The target is a histidine phosphatase family protein from Chitinophaga: MRYVVILLLSCMACQQPLTERQPVPVSEDSTFLTGVFYLVRHAQECDSTMLTDSGYAKAGALYRFLKDSGVQRIYITPNSSARETAESLRTYAQIDTVTYTPDSSGEDLLYEITRREDWGKRLLIIGQQKTLVPVIRSLKAKAPVDSVKETDYSSLFIVRKSRDTAMCKRIRY

The starting binder is a nanobody, numbered sequentially along its chain: QVQLQESGGGLVQPGGSLRLSCAASGSLFRINGVGWYRQPPGKQREWVATINKGGSTTYADSVKGRFAISRDNAKNTVYLQMNDLKPEDTAVYYCNAPTESGISWGQGTQVTVSS

The two are predicted to dock like this:
């Protein structure tokens, strides 16, 4: 009876494929990856540890805009400018903040949301200039712009995703 | 603009105590929430504690039970009581607050914990 357990361990070892990391689970995306997603780029940075004066003005504007919006979790890239951009919401509004790895497809973000079961929620996503539109598209919404311009720090994208639809609009903050 | 000024830093031995003050200017009756941050030598600035507009307090795990943040609205001042200080608490301590013009930071006050 004890040696039956050993056979189960050997079966698990034989099932590792060459590329183990999978993309976003399509079946879960089609069923339960719903919610409201607020997407912004990180504020203007000065160096590796600080925002510019305009960056701190923008971070304050983001805080004033979202502090009462019911955001339940903040996803940030692991850089200082993203952390500083989120910090007032994290500490003053006491919103749990977690990291994701920026990539060209948005797949790591959707993986991190899925593994935390963060569907049906209101989420803030702080990303980078070049990653926002790919993330909007990975949520299956039509982005209202093809790209975020280098000088644009005032766009906030709101994706409303249901089982059947995903809609994105852009506002200024 | 609201201006913030920290005070109360200094040199203290391990196990000692200090009380930092963050005084606001430009706003006579209220400050919004106030956060305390610190920048240890050669490290990134890190969050320490926050007191919200309604008086709710939160703390970083590294300081829970040792530090206490409080507010005196009559003096337009927020305090950080630091007890059982350790060498790793050595840093420049900053306060900040969200204002209508953005996030305002003070200039910082040095705390050094050394035997």
């Amino acid at each position: 009876m004890r040696y039956v357990v050993i056979l189960l361990l050997s079966c698990m070892a034989c099932q590792q494929p060459l590329t183990e990391r999978q993309p976003v689970p399509v079946s879960e995306d089609s069923t339960f990856l719903t919610g409201v997603f607020y997407l912004v780029r990180h504020a203007q940075e000065c160096d590796s540890t600080m925002l510019t004066d305009s960056g701190y003005a923008k971070a304050g504007a983001l805080y004033r805009f979202l502090k009462d919006s019911g955001v339940q979790r903040i996803y940030i890239t692991p850089n200082s400018s993203a952390r500083e951009t989120a910090e007032s919401l994290r500490t003053y509004a006491q919103i749990d903040t977690v990291t994701y790895t920026p990539d060209s497809s948005g797949e790591d973000l959707l993986y991190e949301i899925t593994r935390r079961e963060d569907w049906g929620k209101r989420l803030l996503i702080i990303g980078q200039q070049k990653t926002l539109v790919p993330v909007i598209r990975s949520l299956k919404a039509k982005a209202p712009v093809d790209s975020v311009k280098e000088t644009d720090y005032s766009s906030l994208f709101i994706v409303r995703k249901s089982r059947d639809t995903a809609m994105c609009k852009r506002i200024r903050y | 603009q609201v201006q913030l000024q920290e005070s109360g830093g200094g040199l203290v031995q391990p196990g000692g105590s200090l009380r930092l003050s963050c005084a606001a200017s430009g706003s006579l009756f209220r400050i919004n929430g106030v956060g305390w941050y610190r920048q240890p030598p050669g490290k990134q600035r890190e969050w320490v504690a926050t007191i919200n507009k309604g008086g709710s307090t939160t703390y970083a795990d590294s300081v829970k039970g040792r530090f206490a943040i409080s507010r005196d609205n009559a003096k337009n001042t927020v305090y950080l009581q630091m007890n059982d200080l350790k060498p790793e608490d050595t840093a420049v301590y900053y306060c900040n607050a969200p204002t209508e013009s953005g996030i305002s930071w003070g200039q910082g006050t040095q705390v050094t914990v050394s035997s």

All structures and binding effects described here are computed predictions, not measurements.

Q: Binder P98, in CDR3, rests against target Y63 and Y92. What does P98->L do?

A: The modelled interface deteriorates sharply, and the starting design remains the template. The mutant cannot be placed reliably on the target. Proline restricts the backbone, so in this sequence it may help to hold the loop in shape.

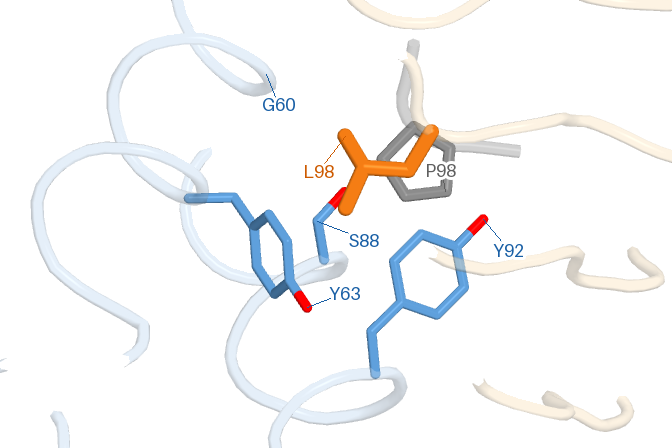
P98->L with target G60, Y63, S88 and Y92, showing the old side chain in gray, the new one in orange and target residues in blue. Dashes in these pictures mark polar contacts in a single prediction; the text follows the consensus of the predictions, so the two can differ.

Q: Binder V34, in CDR1, only grazes target Y92. How does V34->W fare?

A: It is predicted to be severely damaging and is dropped. No convincing binding arrangement emerges, perhaps because the large indole ring does not fit where valine sits.

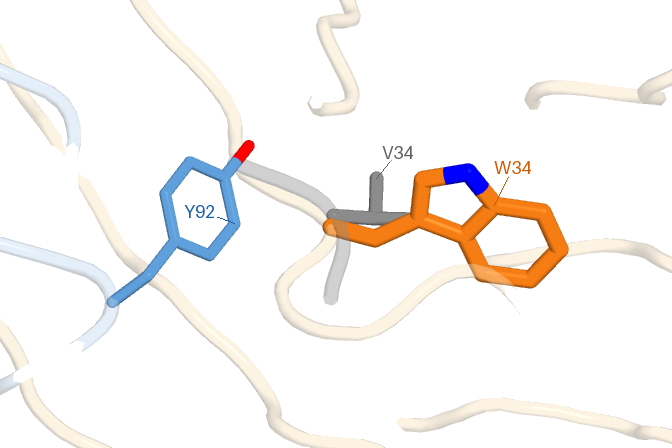
V34->W beside target Y92, with the mutant overlaid on the template's pose.

Q: Binder T58, in CDR2, lies against Q94 in a target loop. What follows from T58->N?

A: The modelled interface improves, and this mutant becomes the template. N58 still lies against target Q94, so the contacts do not explain the gain. An amide may simply suit this polar edge better than a branched threonine.

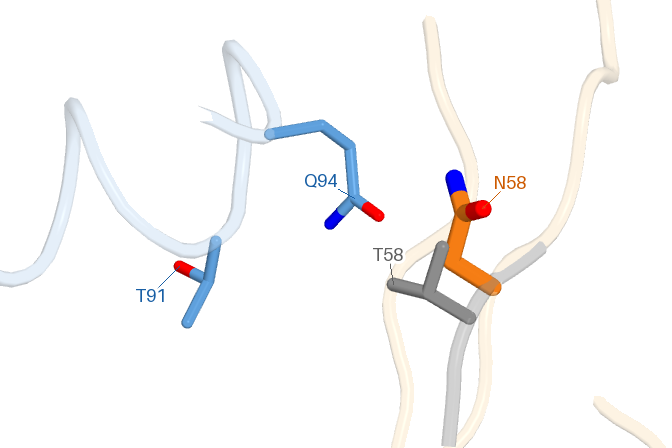
T58->N with target T91 and Q94.

Q: With N58 in place, binder P98 still rests against target Y63 and Y92. What does P98->L do on this template?

A: This time it is predicted to be advantageous, and L98 is carried forward. Leucine contacts the same tyrosines. The binder's V34 gains a backbone hydrogen bond to target Y92, and its T50 and N58 bond to the backbone of target T91. Meanwhile, binder Y37 loses its hydrogen bond to target T91, and binder Q44 loses those to target S80 and R83. Leucine plausibly fits the aromatic surface well, but since the same mutation fails alongside T58, its value appears to depend on the rest of the binder.

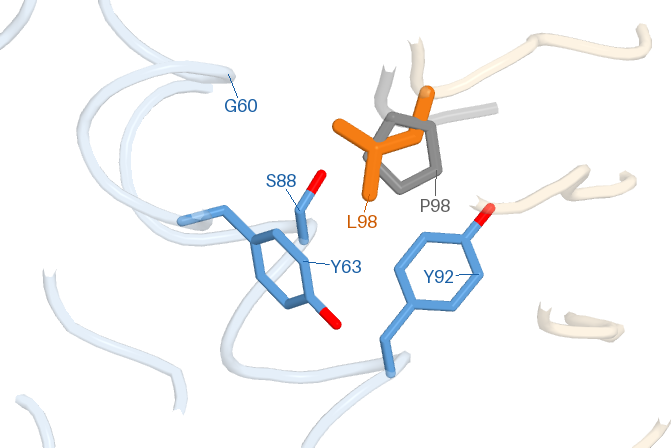
P98->L among target G60, Y63, S88 and Y92.

Q: Binder L98 contacts target Y63 and Y92, and its neighbor T99 makes a backbone hydrogen bond to target R64. What comes of L98->P together with T99->D?

A: The pair is predicted to be very damaging, so the template stands. The mutant has no dependable pose. Giving up leucine's packing may contribute, but an earlier template docks with proline here, and neither mutation can be blamed alone.

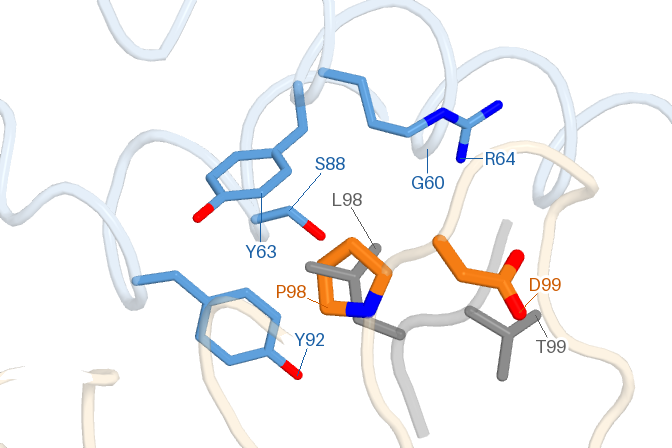
L98->P and T99->D with target G60, Y63, R64, S88 and Y92.

Q: Binder G102, in CDR3, brushes target Y56, A57, G60 and R64. What happens with G102->R?

A: The modelled interface deteriorates greatly, and glycine stays. No trustworthy complex is predicted. A long, positive side chain probably lacks room so close to the target helix, and target R64 may also repel it.

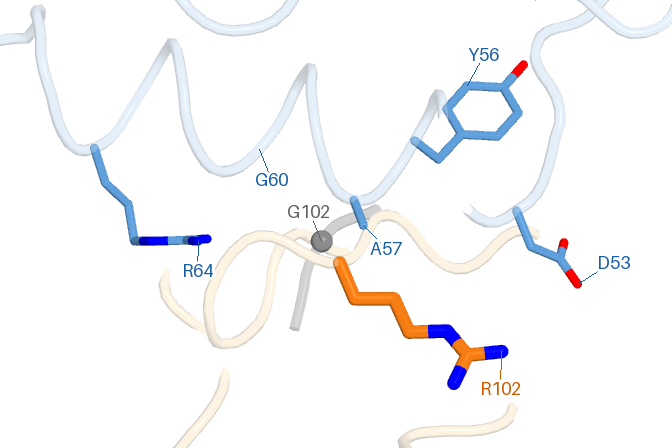
G102->R overlaid on the template's pose, with target D53, Y56, A57, G60 and R64.

Q: In CDR3, binder N96 lightly touches target Y92, while binder I103 leans on target Y56 and shares a backbone-to-backbone hydrogen bond with it. What do N96->R and I103->V do together?

A: They are predicted to be strongly damaging, and neither is kept. Yet R96 forms a salt bridge with target E84, contacts E87, hydrogen bonds to S88 and makes a backbone hydrogen bond to Y92. Binder T50 also gains contact with target T91. Against this, V103 touches target Y56 without the backbone bond, and binder N58 loses its bond to target T91. Those losses, or the cost of burying arginine, may outweigh the new contacts.

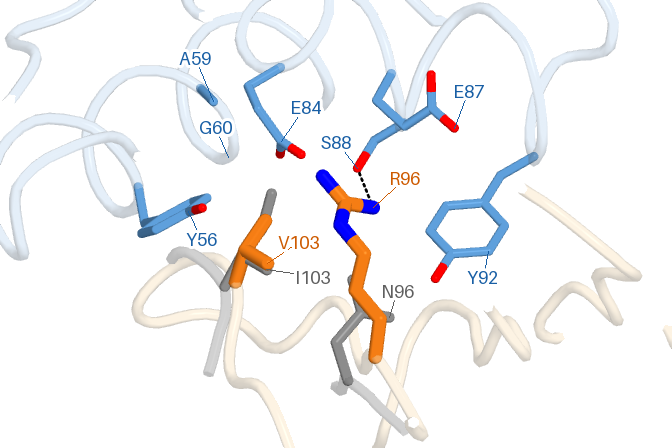
N96->R and I103->V with target residues including Y56, E84, E87, S88 and Y92.

Q: Binder G35, in CDR1, makes a backbone hydrogen bond to target Y92. What is the effect of G35->V?

A: A steep deterioration of the modelled interface follows, and the template is unchanged. The binder finds no well-defined position. Having no side chain, glycine probably lets the tyrosine approach the backbone, whereas valine would obstruct it.

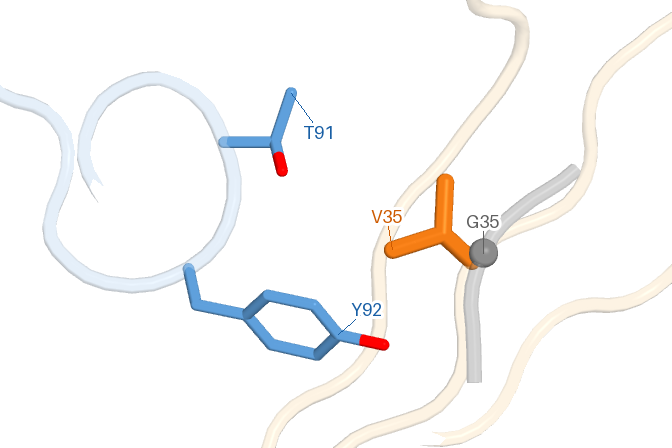
G35->V with target T91 and Y92.

Q: Binder I51 in CDR2 and N96 in CDR3 each have only marginal contact with target Y92. What about I51->S with N96->T?

A: The modelled interface deteriorates, and the pair is set aside. Both new residues remain marginal to Y92. Binder T50 gains packing against target T91, as does binder I103 against target A59 and G60, but the hydrogen bonds from binder V34 to target Y92 and binder N58 to target T91 disappear. Either mutation might disturb the support beneath the binding loops.

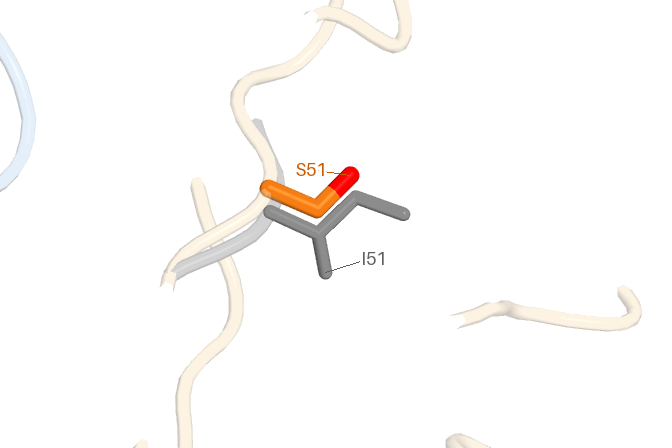
I51->S, with no target residue near enough to draw.

Q: Binder L98 sits against target Y63 and Y92, and binder T99 has its backbone bond to target R64. How do L98->W and T99->Y fare together?

A: The prediction is that they are highly damaging, and both are discarded. No reliable pose is available to inspect. Adjacent large rings may crowd the loop against the target helix, though their separate effects are unknown.

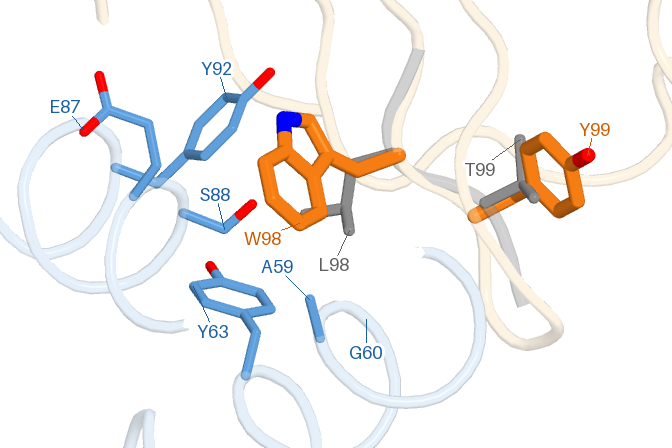
L98->W and T99->Y overlaid on the template's pose, with target A59, G60, Y63, E87, S88 and Y92.

Q: Binder N32, in CDR1, has no consistent target contact, while binder T99 bonds through its backbone to target R64. What results from N32->D with T99->D?

A: The modelled interface improves, and both mutations enter the template. D99 keeps the backbone bond, and D32 just reaches target R64. Binder Q44 regains its hydrogen bond to target R83, while binder N58 loses its bond to target T91. Negative charge near the arginine is a plausible benefit, although no salt bridge appears and neither aspartate can take sole credit. T99->D also belongs to the unsuccessful pair with L98->P, so context seems to matter.

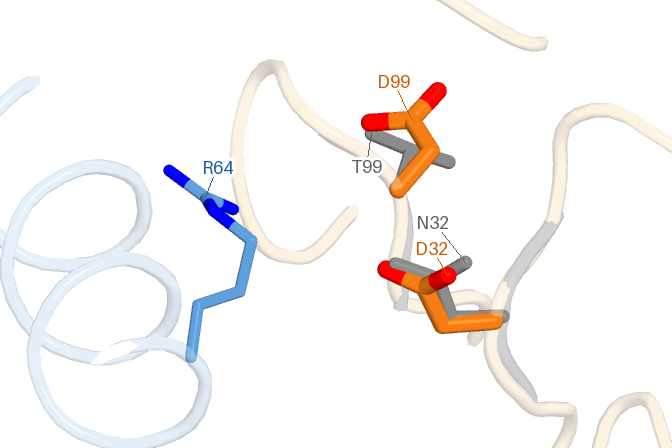
N32->D and T99->D with target R64.

Q: Binder I51 scarcely meets target Y92. What does I51->V do?

A: It is predicted to be damaging, so isoleucine remains. V51 has the same faint contact, and the interface offers no clear explanation. Both mutants that shorten this residue fare worse, which hints that isoleucine supports CDR2 from within the nanobody.

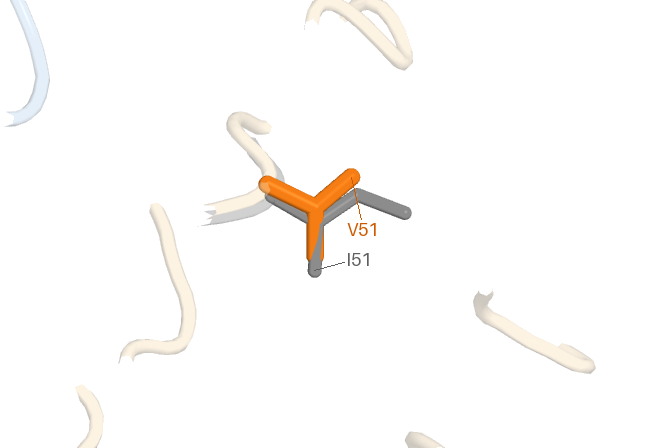
I51->V, with no target residue within drawing range.

Q: Binder V34 now makes a backbone hydrogen bond to target Y92. What happens with V34->L?

A: The modelled interface deteriorates, and valine is retained. L34 keeps the bond, and binder N96 even gains one to target Y92, so the contacts do not account for the result. As with tryptophan, a larger side chain may fit poorly at the base of CDR1.

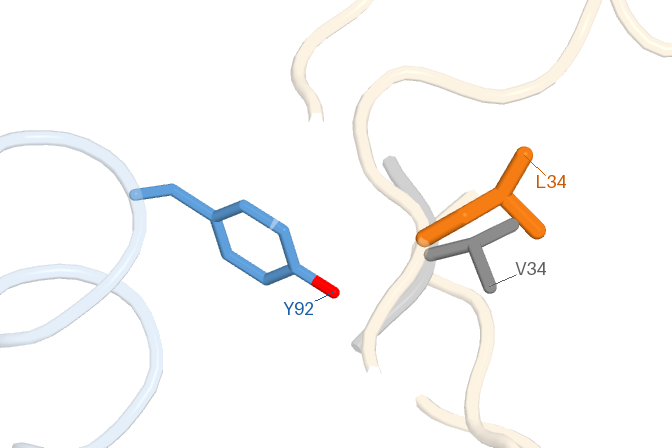
V34->L beside target Y92.

Q: Binder N58 lies against target Q94, and binder S101, in CDR3, skims target A57 and R64. What follows from N58->Q with S101->Y?

A: The pair is predicted to be tolerated, with no clear gain, and the template stays. Q58 still contacts target Q94, and Y101 only skims A57. Binder D32 gains contact with target Y63, and binder N52 bonds to the backbone of target Y92. However, binder V34 and G35 lose their backbone bonds to Y92, and binder Q44 loses its bond to target R83. The gains and losses may roughly cancel.

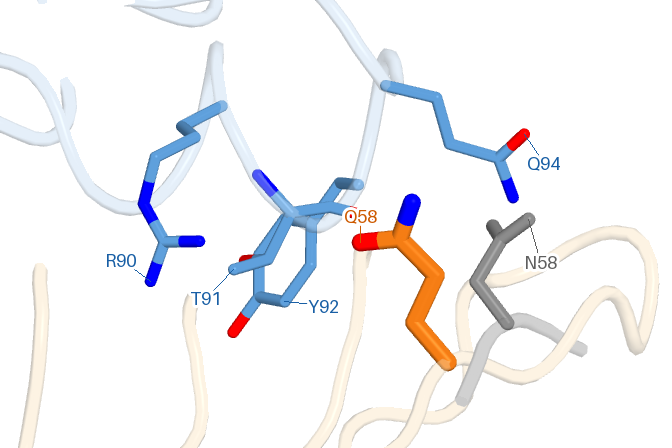
N58->Q with target R90, T91, Y92 and Q94.

Q: Binder S101 sits at the fringe of target A57 and R64. What does S101->D do by itself?

A: The modelled interface is essentially unchanged, and serine is kept. D101 stays at the same fringe, while binder N58 recovers its bond to the backbone of target T91. The aspartate probably engages R64 too loosely for its charge to help.

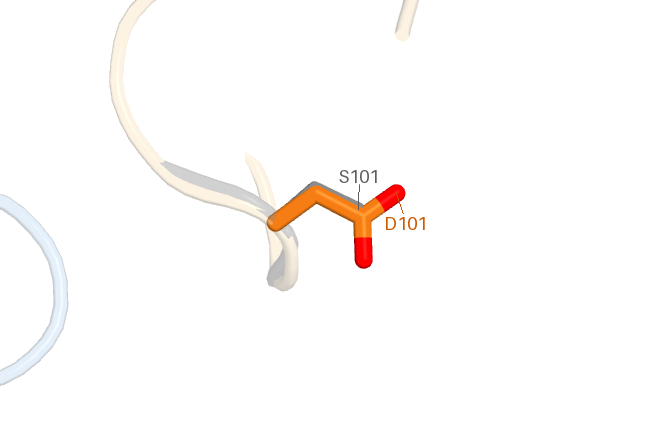
S101->D, with no target residue close enough to show.

Q: Binder L98 nestles against target Y63 and Y92. How does L98->F fare?

A: It is predicted to be severely damaging, and leucine stays. F98 still contacts both tyrosines, but binder I103 loses its backbone pairing with target Y56, and binder Q44 its bond to target R83. The rigid ring may push CDR3 out of alignment, consistent with the poor showing of the mutant containing W98.

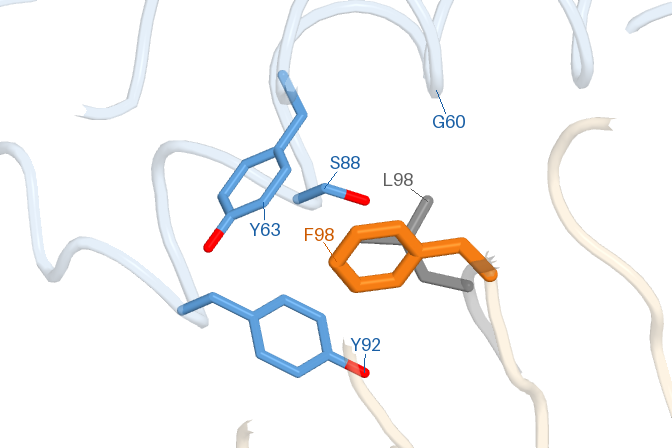
L98->F among target G60, Y63, S88 and Y92.

Q: Binder N58 contacts target Q94, and binder L98 contacts target Y63 and Y92. What comes of N58->I with L98->R?

A: The modelled interface deteriorates, and neither mutation is adopted. The binder shifts on the target. I58 contacts target T91 and Q94, while R98 keeps both tyrosines and hydrogen bonds to target S88, but comes close to the positive R64. Binder D32 gains packing and a hydrogen bond with target Y63, plus a salt bridge with target K67. Binder G33, V34 and G35 all lose their backbone bonds to target Y92. That loss and the charge repulsion are likely costs, though the mutations' effects cannot be separated.

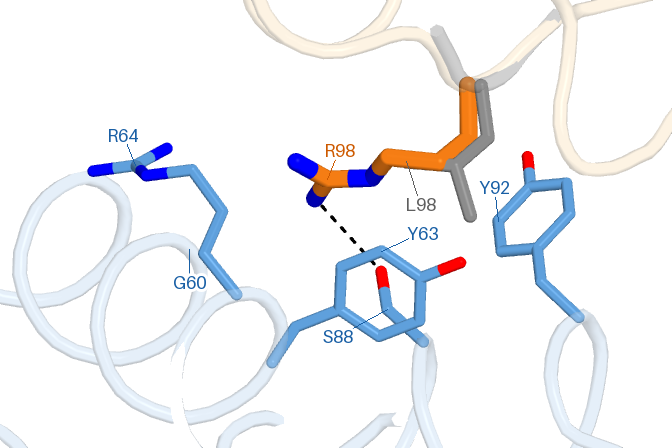
L98->R with target G60, Y63, R64, S88 and Y92, with the template overlaid on the mutant's pose.

The best design overall carries N32->D, T58->N, P98->L and T99->D. Its interface is confidently modelled and greatly improved over the start: QVQLQESGGGLVQPGGSLRLSCAASGSLFRIDGVGWYRQPPGKQREWVATINKGGSTNYADSVKGRFAISRDNAKNTVYLQMNDLKPEDTAVYYCNALDESGISWGQGTQVTVSS

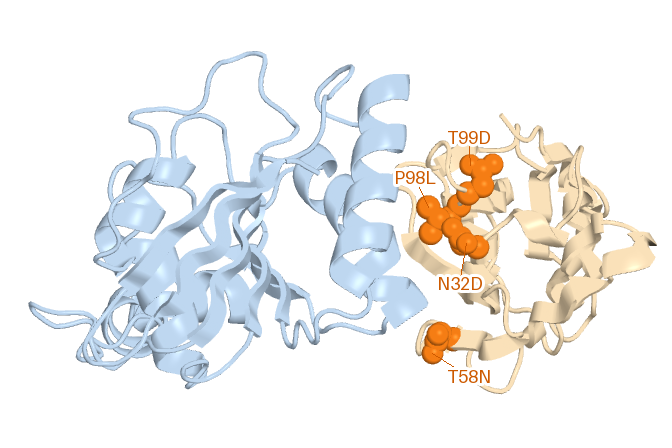
The whole final complex, with the target in pale blue, the binder in pale orange and side chains that differ from the start as orange spheres.

The predictions favor a binder that surrounds target Y92, with backbone hydrogen bonds from binder G33, V34 and G35 and packing from T50 and L98. Glycine is preferred at binder position 35 and compact valine at 34. Position 98, which also meets target Y63, does best with a medium-sized aliphatic side chain, at least when binder N58 lies against target Q94.

In CDR3, the backbone of binder D99 and E100 engages target R64, and aspartates at binder positions 32 and 99 are favored as a pair. Hydrophobic binder I103 and W105 cover target Y56, with I103 also pairing with its backbone. The framework contributes too: binder Y37, Q44 and R45 offer polar partners to target E87, R83 and E84 respectively, and binder W47 covers target T91.

The predictions disfavor added bulk at binder positions 34, 35 and 102 and a shorter side chain at 51. They also disfavor the mutants with an aromatic ring or arginine at 98, and R96 paired with V103, whereas position 101 appears permissive. Above all, they favor preserving the close backbone fit around target Y92 and Y56, since no mutant that trades those bonds for new side-chain contacts comes out ahead.